The target is CowN, a protein that sustains nitrogen fixation in Rhodopseudomonas palustris. The site is a mostly helical surface with a short stretch of loop at one edge, and the binder is a nanobody (VHH).

Target sequence: MSASFDRYVSFQHCDWEGRSERVMQRLQRHVEAAENPFWAYFAQKRAELRDKQGLDDLRILHNYLPTLRELLEDNGDLETLEMLEDLEANLM

Starting binder: EVQLVESGGGLVQPGRSLTLSCAASGFISSFLVMGWYRQAPGKQRELVAAIKNGETSYADSVKGRFTISRDNAKNSIYLQMNSLRPEDTALYYCAAYELSRNRSYWGQGTQVTVSS

Co-folded model of the target and the binder:
């Protein structure tokens, strides 16, 4: 009830866009490490999807969610994983 | 043990074409993604083109000129490079990621030099 009201009221102020961007910012470290070709592919695809198809970051994260979850677990980046799963549980 | 071996680099004039090949050895049953990276002297390595399960992605600087393809039967990917420019000069690396083993594979690189 409080969570439902907060979600409705916060949809305009939820900053799902900002939260998704913060997750993307954290993923950038993996992209810059340049050791796993997936991350560079992901970053490049994000740019394409945003620019050419108008997708937002939340949708992009959702499209790659199973892969991102496994990679973040394997990399030991549990903080980013927690943020991603919170986005999934509340906004996806 | 999986190895990636690039070939097809060389010296070419601007406006010409080259095809790079990358053959994977052995036990490649499923790569999540494969791609071509390049690194010019004094610059960071950048992704040029990647392929994931039939979907492709390209750096803006090469769109419309380069085409990546994959031949699963030969465990190979290719990079067709058309309308080459001096700024395409770089060492080109083949790379692949295998999700089930959480392993990345990198080739030794093949040099492409575009100069008149």
């Amino acid at each position: 009830m409080s969570a439902s009201f907060d979600r409705y009221v916060s949809f305009q102020h939820c900053d799902w866009e900002g939260r998704s961007e913060r997750v993307m910012q954290r993923l950038q470290r993996h992209v810059e490490a340049a050791e796993n070709p997936f991350w560079a592919y992901f970053a490049q695809k994000r740019a394409e999807l945003r620019d050419k198809q108008g997708l937002d970051d939340l949708r992009i994260l959702h499209n790659y969610l199973p892969t991102l979850r496994e990679l973040l677990e394997d990399n030991g980046d549990l903080e980013t994983l927690e943020m991603l799963e919170d986005l999934e549980a509340n906004l996806m | 043990e999986v190895q990636l071996v690039e070939s097809g680099g060389g010296l070419v004039q601007p406006g010409r074409s080259l095809t790079l090949s990358c053959a994977a050895s052995g036990f490649i049953s499923s790569f999540l993604v494969m791609g071509w990276y390049r690194q010019a002297p004094g610059k960071q390595r950048e992704l040029v083109a990647a392929i994931k399960n039939g979907e492709t992605s390209y750096a803006d600087s090469v769109k419309g000129r380069f085409t990546i393809s994959r031949d699963n039967a030969k465990n190979s990917i290719y990079l067709q490079m058309n309308s080459l420019r001096p700024e395409d000069t770089a060492l080109y690396y083949c790379a692949a990621y295998e999700l089930s083993r959480n392993r990345s594979y990198w080739g030794q690189g093949t040099q492409v030099t575009v100069s008149s």

Every structure and effect on binding here is a computed estimate, not a measurement. Residues are numbered sequentially along each chain, without an antibody numbering scheme. Each design is made from the best one so far, the incumbent, and compared with it.

The first mutation is A96F, in CDR3, where the alanine only grazes target P37. Carrying A96F, the binder is predicted to be essentially unchanged in binding. The phenylalanine also just grazes P37, so the ring apparently adds no useful packing. The starting design remains the incumbent.

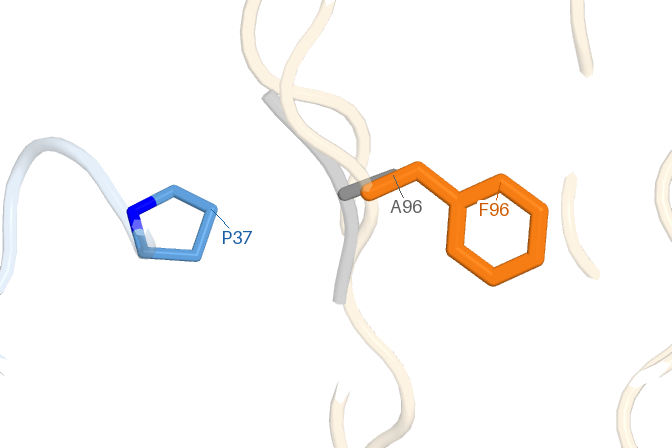
A96F beside target P37, with the old side chain gray, the new one orange and the target residue blue. Each close-up shows one of several predicted models, with close polar atoms joined by dashes; the text counts only contacts that most of the models share.

V33W changes a CDR1 valine that rests against target P37, F38 and Y41. Its predicted effect on binding is a large impairment. No reliable bound arrangement emerges, so there are no new contacts to read. The valine probably fills a space too tight for an indole ring, and it stays.

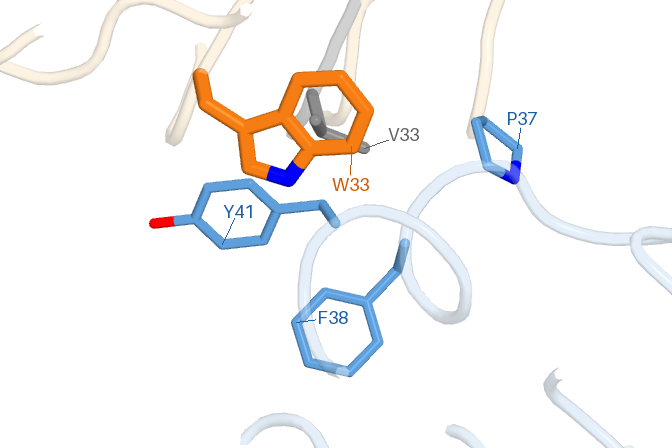
V33W with target P37, F38 and Y41.

T56D changes a CDR2 threonine whose backbone hydrogen-bonds to target K45. Predicted standing against the incumbent: about level. The bond persists, as expected of one made by the main chain. Elsewhere, binder K52 meets target Y64, and binder K63 forms a salt bridge with target E48 and touches target K52. These additions bring no clear benefit, and the mutation is not kept.

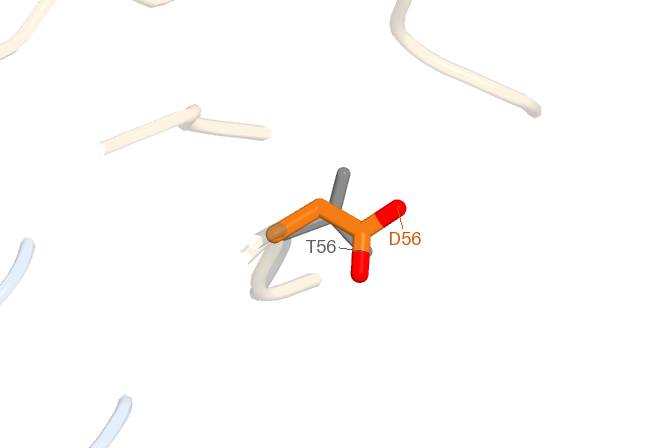
T56D, with no target residue near enough to draw.

A59Y replaces a CDR2 alanine that hydrogen-bonds through its backbone to target Q44. Following A59Y, the binder is expected to hold the target about as tightly as the incumbent does. The backbone bond remains, and binder K63 gains a salt bridge with target E48. The tyrosine ring finds no partner of its own, which may explain the indifference. A59 is retained.

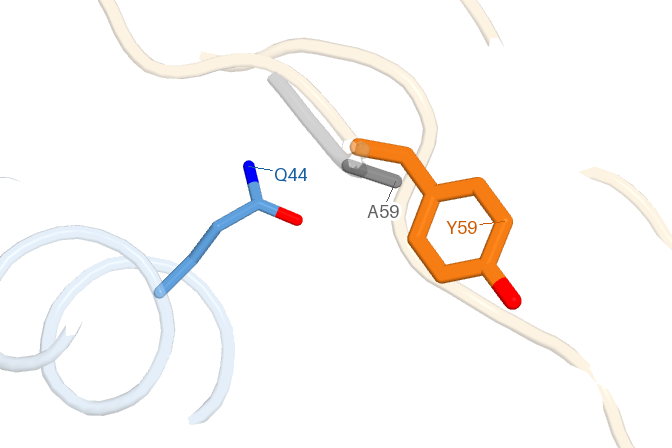
A59Y with target Q44.

S104M replaces a CDR3 serine that hydrogen-bonds to the backbone of target E35. Carrying S104M, the binder is predicted to be severely impaired, and it can no longer be placed on the target with confidence. Methionine lacks the hydroxyl and needs more room, and either could matter so close to the target's loop. The mutation is dropped.

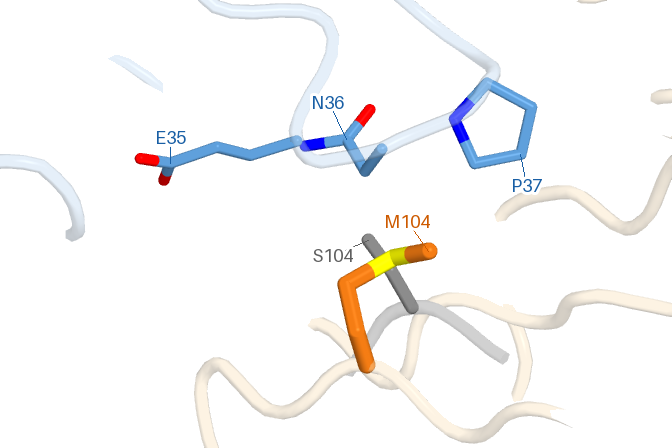
S104M with target E35, N36 and P37.

Y97F removes the hydroxyl from a CDR3 tyrosine lying against target N36, P37 and L71. Its computed effect on binding is a large improvement. F97 keeps those partners and adds target F38, while binder R45 comes against target E35 and binder K52 against target Y64. This patch is largely nonpolar, so a plain ring probably settles in without the cost of burying a hydroxyl. The Y97F design becomes the incumbent.

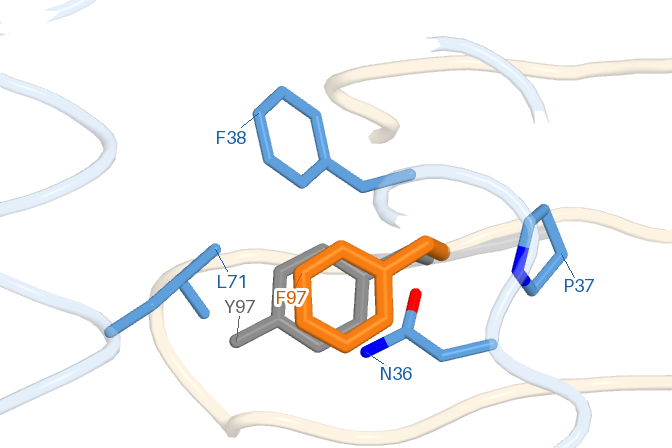
Y97F with target N36, P37, F38 and L71.

N102K changes a CDR3 asparagine that, in the incumbent, hydrogen-bonds to target N75. Set against the incumbent, this design is predicted to underperform. The lysine forms a salt bridge with target E70 and leans on D74. Some contacts appear elsewhere, but binder R45 loses its packing and salt bridge with target E35, and binder S57 its packing against target Q44. The new charge pair may not repay these losses and the missing bond to N75. N102 stays.

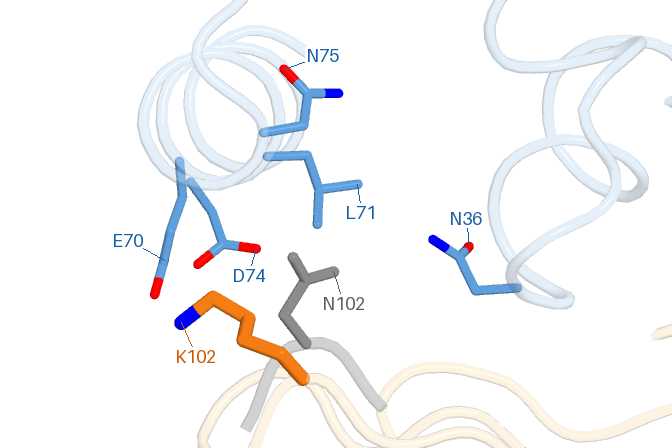
N102K with target N36, E70, L71, D74 and N75.

L99Q replaces a CDR3 leucine that sits against target E70 and L71. Following L99Q, the binder is expected to bind less tightly. The glutamine still touches E70 and now hydrogen-bonds to it, but lets go of L71. Binder R45 parts from target E35 and binder K52 from target Y64, although binder A95 and S104 pick up contacts. Nonpolar contact with L71 seems worth more than the added hydrogen bond, and the incumbent stands.

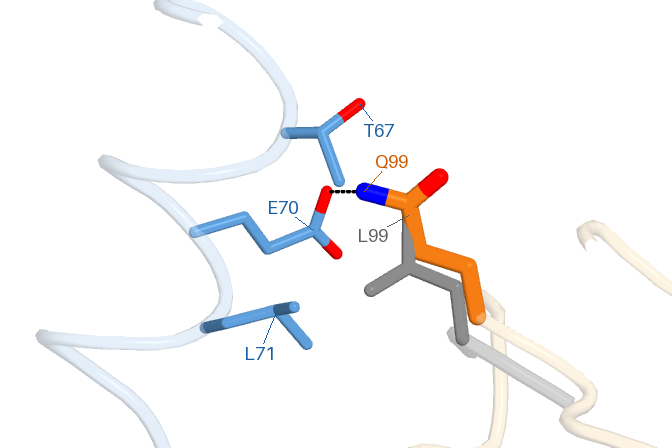
L99Q with target T67, E70 and L71.

T56W returns to the CDR2 threonine with the backbone bond to target K45. Carrying T56W, the binder is modelled as impaired relative to the incumbent. The bond survives, and the indole gains no contact. Binder Y37, L47 and E55 make new contacts, while binder V33 loses target P37 and binder R45 loses target E35. Since aspartate is tolerated here, bulk may be shifting the fit, but the local contacts do not explain the result. T56 is retained.

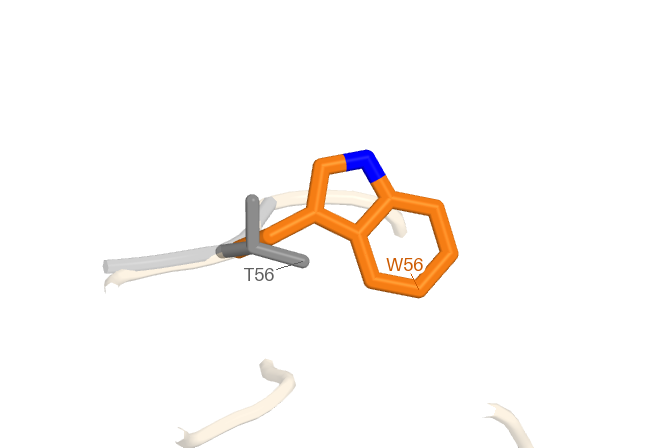
T56W, with no target residue close enough to be shown.

S104W changes the CDR3 serine, which in this incumbent only brushes target E35, N36 and P37. The predicted effect is a large impairment, with no dependable bound arrangement. The serine has no steady hydrogen bond to lose in this background, so crowding is the simpler explanation for both methionine and tryptophan. The mutation is discarded.

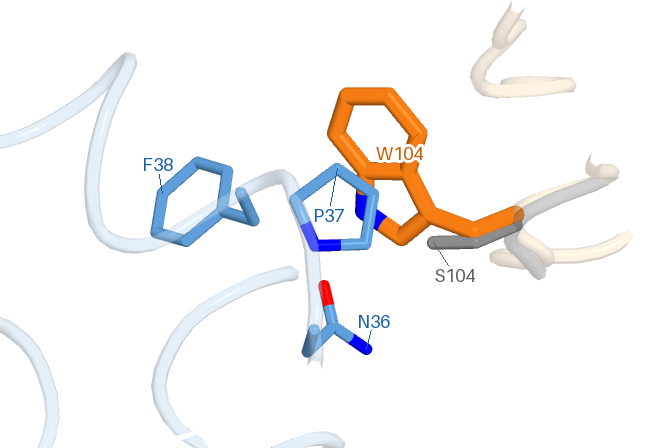
S104W with target N36, P37 and F38, the old binder laid onto the new pose.

The next design combines K52L in CDR2 with E98S and L99R in CDR3. Beforehand, binder K52 lies against target Y41 and Y64, E98 has no persistent target contact, and L99 touches target E70 and L71. Set against the incumbent, the combination is predicted to outperform it. L52 now packs against target F38 and Y41, and S98 remains out of steady contact. R99 keeps both of the leucine's partners and adds a salt bridge with E70, while binder S57 loses its packing against target Q44. Leucine plausibly suits the aromatic pair, but this design alone cannot assign credit. All three mutations pass into the new incumbent.

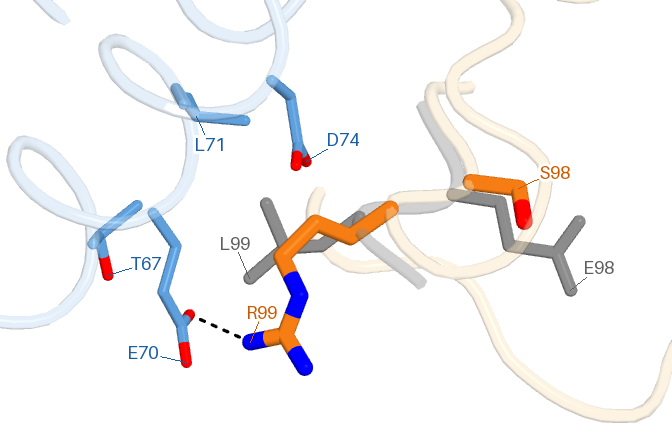
L99R and E98S with target T67, E70, L71 and D74.

L52G removes the CDR2 side chain that touches target F38 and Y41. Following L52G, the binder is expected to bind far less tightly, and its position on the target becomes uncertain. Glycine offers the aromatic rings no side chain to pack against and may also loosen the loop. L52 stays.

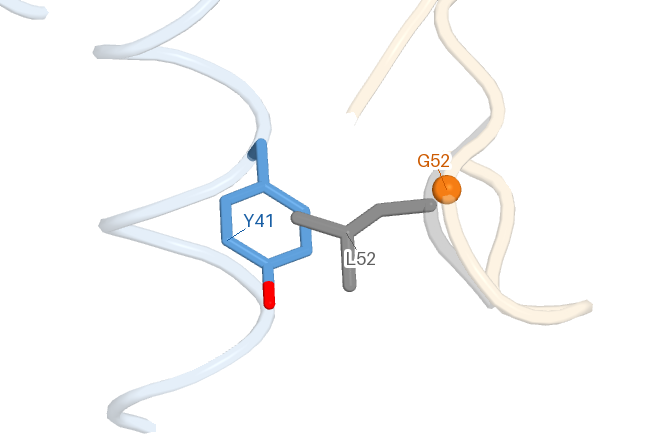
L52G with target Y41, the old binder superposed on the new pose.

R99L restores leucine in CDR3, where the arginine contacts target E70 and L71 and pairs with the charge of E70. Carrying R99L, the binder is predicted to be improved. Leucine keeps both packing contacts without the salt bridge. It has now beaten both glutamine and arginine, which suggests that a compact nonpolar side chain matters more here than a polar bond to E70. The earlier gain therefore appears to come from K52L, E98S or both. This design becomes the incumbent.

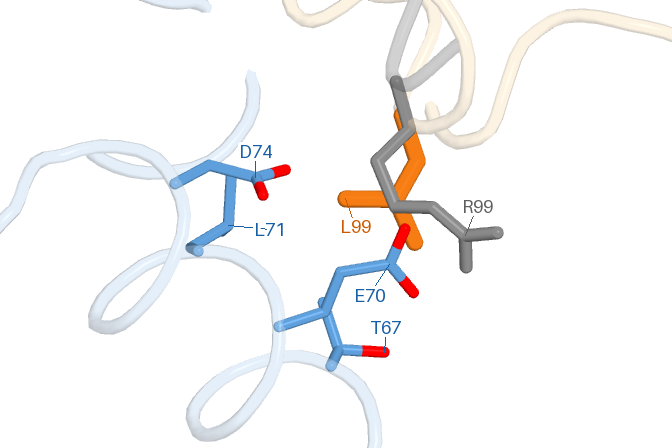
R99L with target T67, E70, L71 and D74.

L52A shortens the CDR2 leucine that spans target F38 and Y41. The computed effect on binding is an impairment. Alanine reaches Y41 but not F38. Binder S57 and A59 lose their backbone bonds to target Q44, although binder L47 gains one and a little packing appears elsewhere. Leucine, alanine and glycine fall in order of size, consistent with a need for enough nonpolar surface to cover both rings. The leucine is kept.

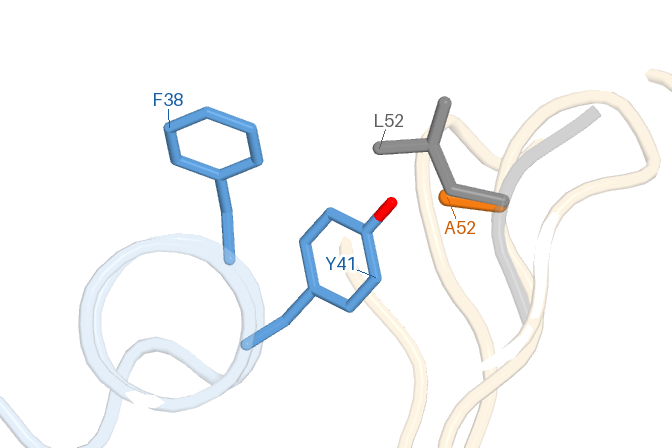
L52A with target F38 and Y41.

F97L replaces the CDR3 ring that lies against target N36, P37, F38 and L71. Predicted standing against the incumbent: far below it. Leucine holds N36 and P37 but reaches neither F38 nor L71. Despite some new contacts elsewhere, binder L32 also loses target F38, binder L47 loses target A40, and binder R45 loses its salt bridge with target E35. Being nonpolar is apparently not enough, and the position seems to need the reach and flat shape of a phenyl ring. F97 stays.

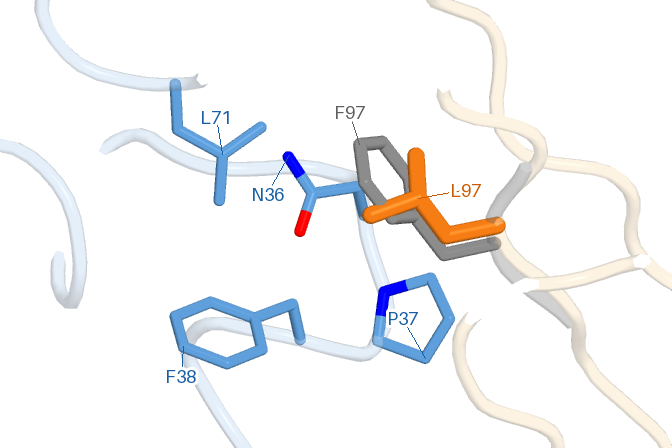
F97L with target N36, P37, F38 and L71.

The best design overall is the one produced by R99L, which differs from the start by K52L, Y97F and E98S. It is predicted to bind far better than the starting design, and its interface is modelled with confidence.

Final binder: EVQLVESGGGLVQPGRSLTLSCAASGFISSFLVMGWYRQAPGKQRELVAAILNGETSYADSVKGRFTISRDNAKNSIYLQMNSLRPEDTALYYCAAFSLSRNRSYWGQGTQVTVSS

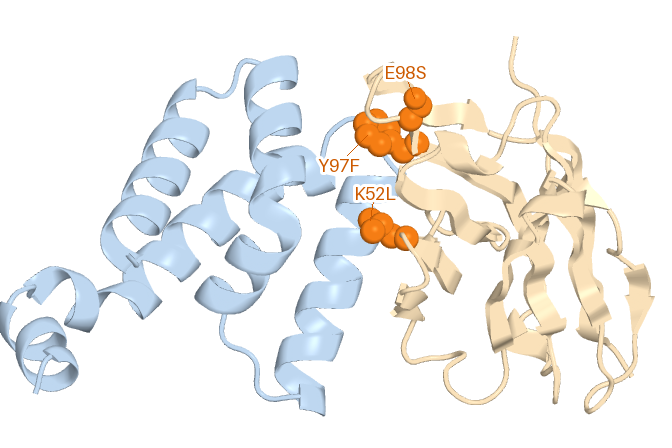
The final complex, with the target pale blue, the binder pale orange and the side chains that differ from the start as orange spheres.

The predictions favor a binder that covers target P37, F38, Y41 and L71 with well-fitted nonpolar side chains. The clearest preference is at binder position 97, where phenylalanine does far better than tyrosine or leucine. Leucine is favored at 99, against target E70 and L71, and at 52, across target F38 and Y41, although its advantage over lysine at 52 is never separated from E98S. Valine at 33 and serine at 104 appear to suit places with little spare room.

Around this core, the modelled interface is largely polar. Binder residues 56 to 59 hydrogen-bond to target Q44, K45 and E48, mostly through their backbone, and none of the side-chain changes tried there helps. Binder R45, E55 and K63 form salt bridges with target E35, K45 and E48 respectively, though none is tested directly. The predictions argue against bulky replacements at binder positions 33, 56 and 104, against shrinking 52 or 97, and against giving up L99 or N102 for a polar bond to target E70.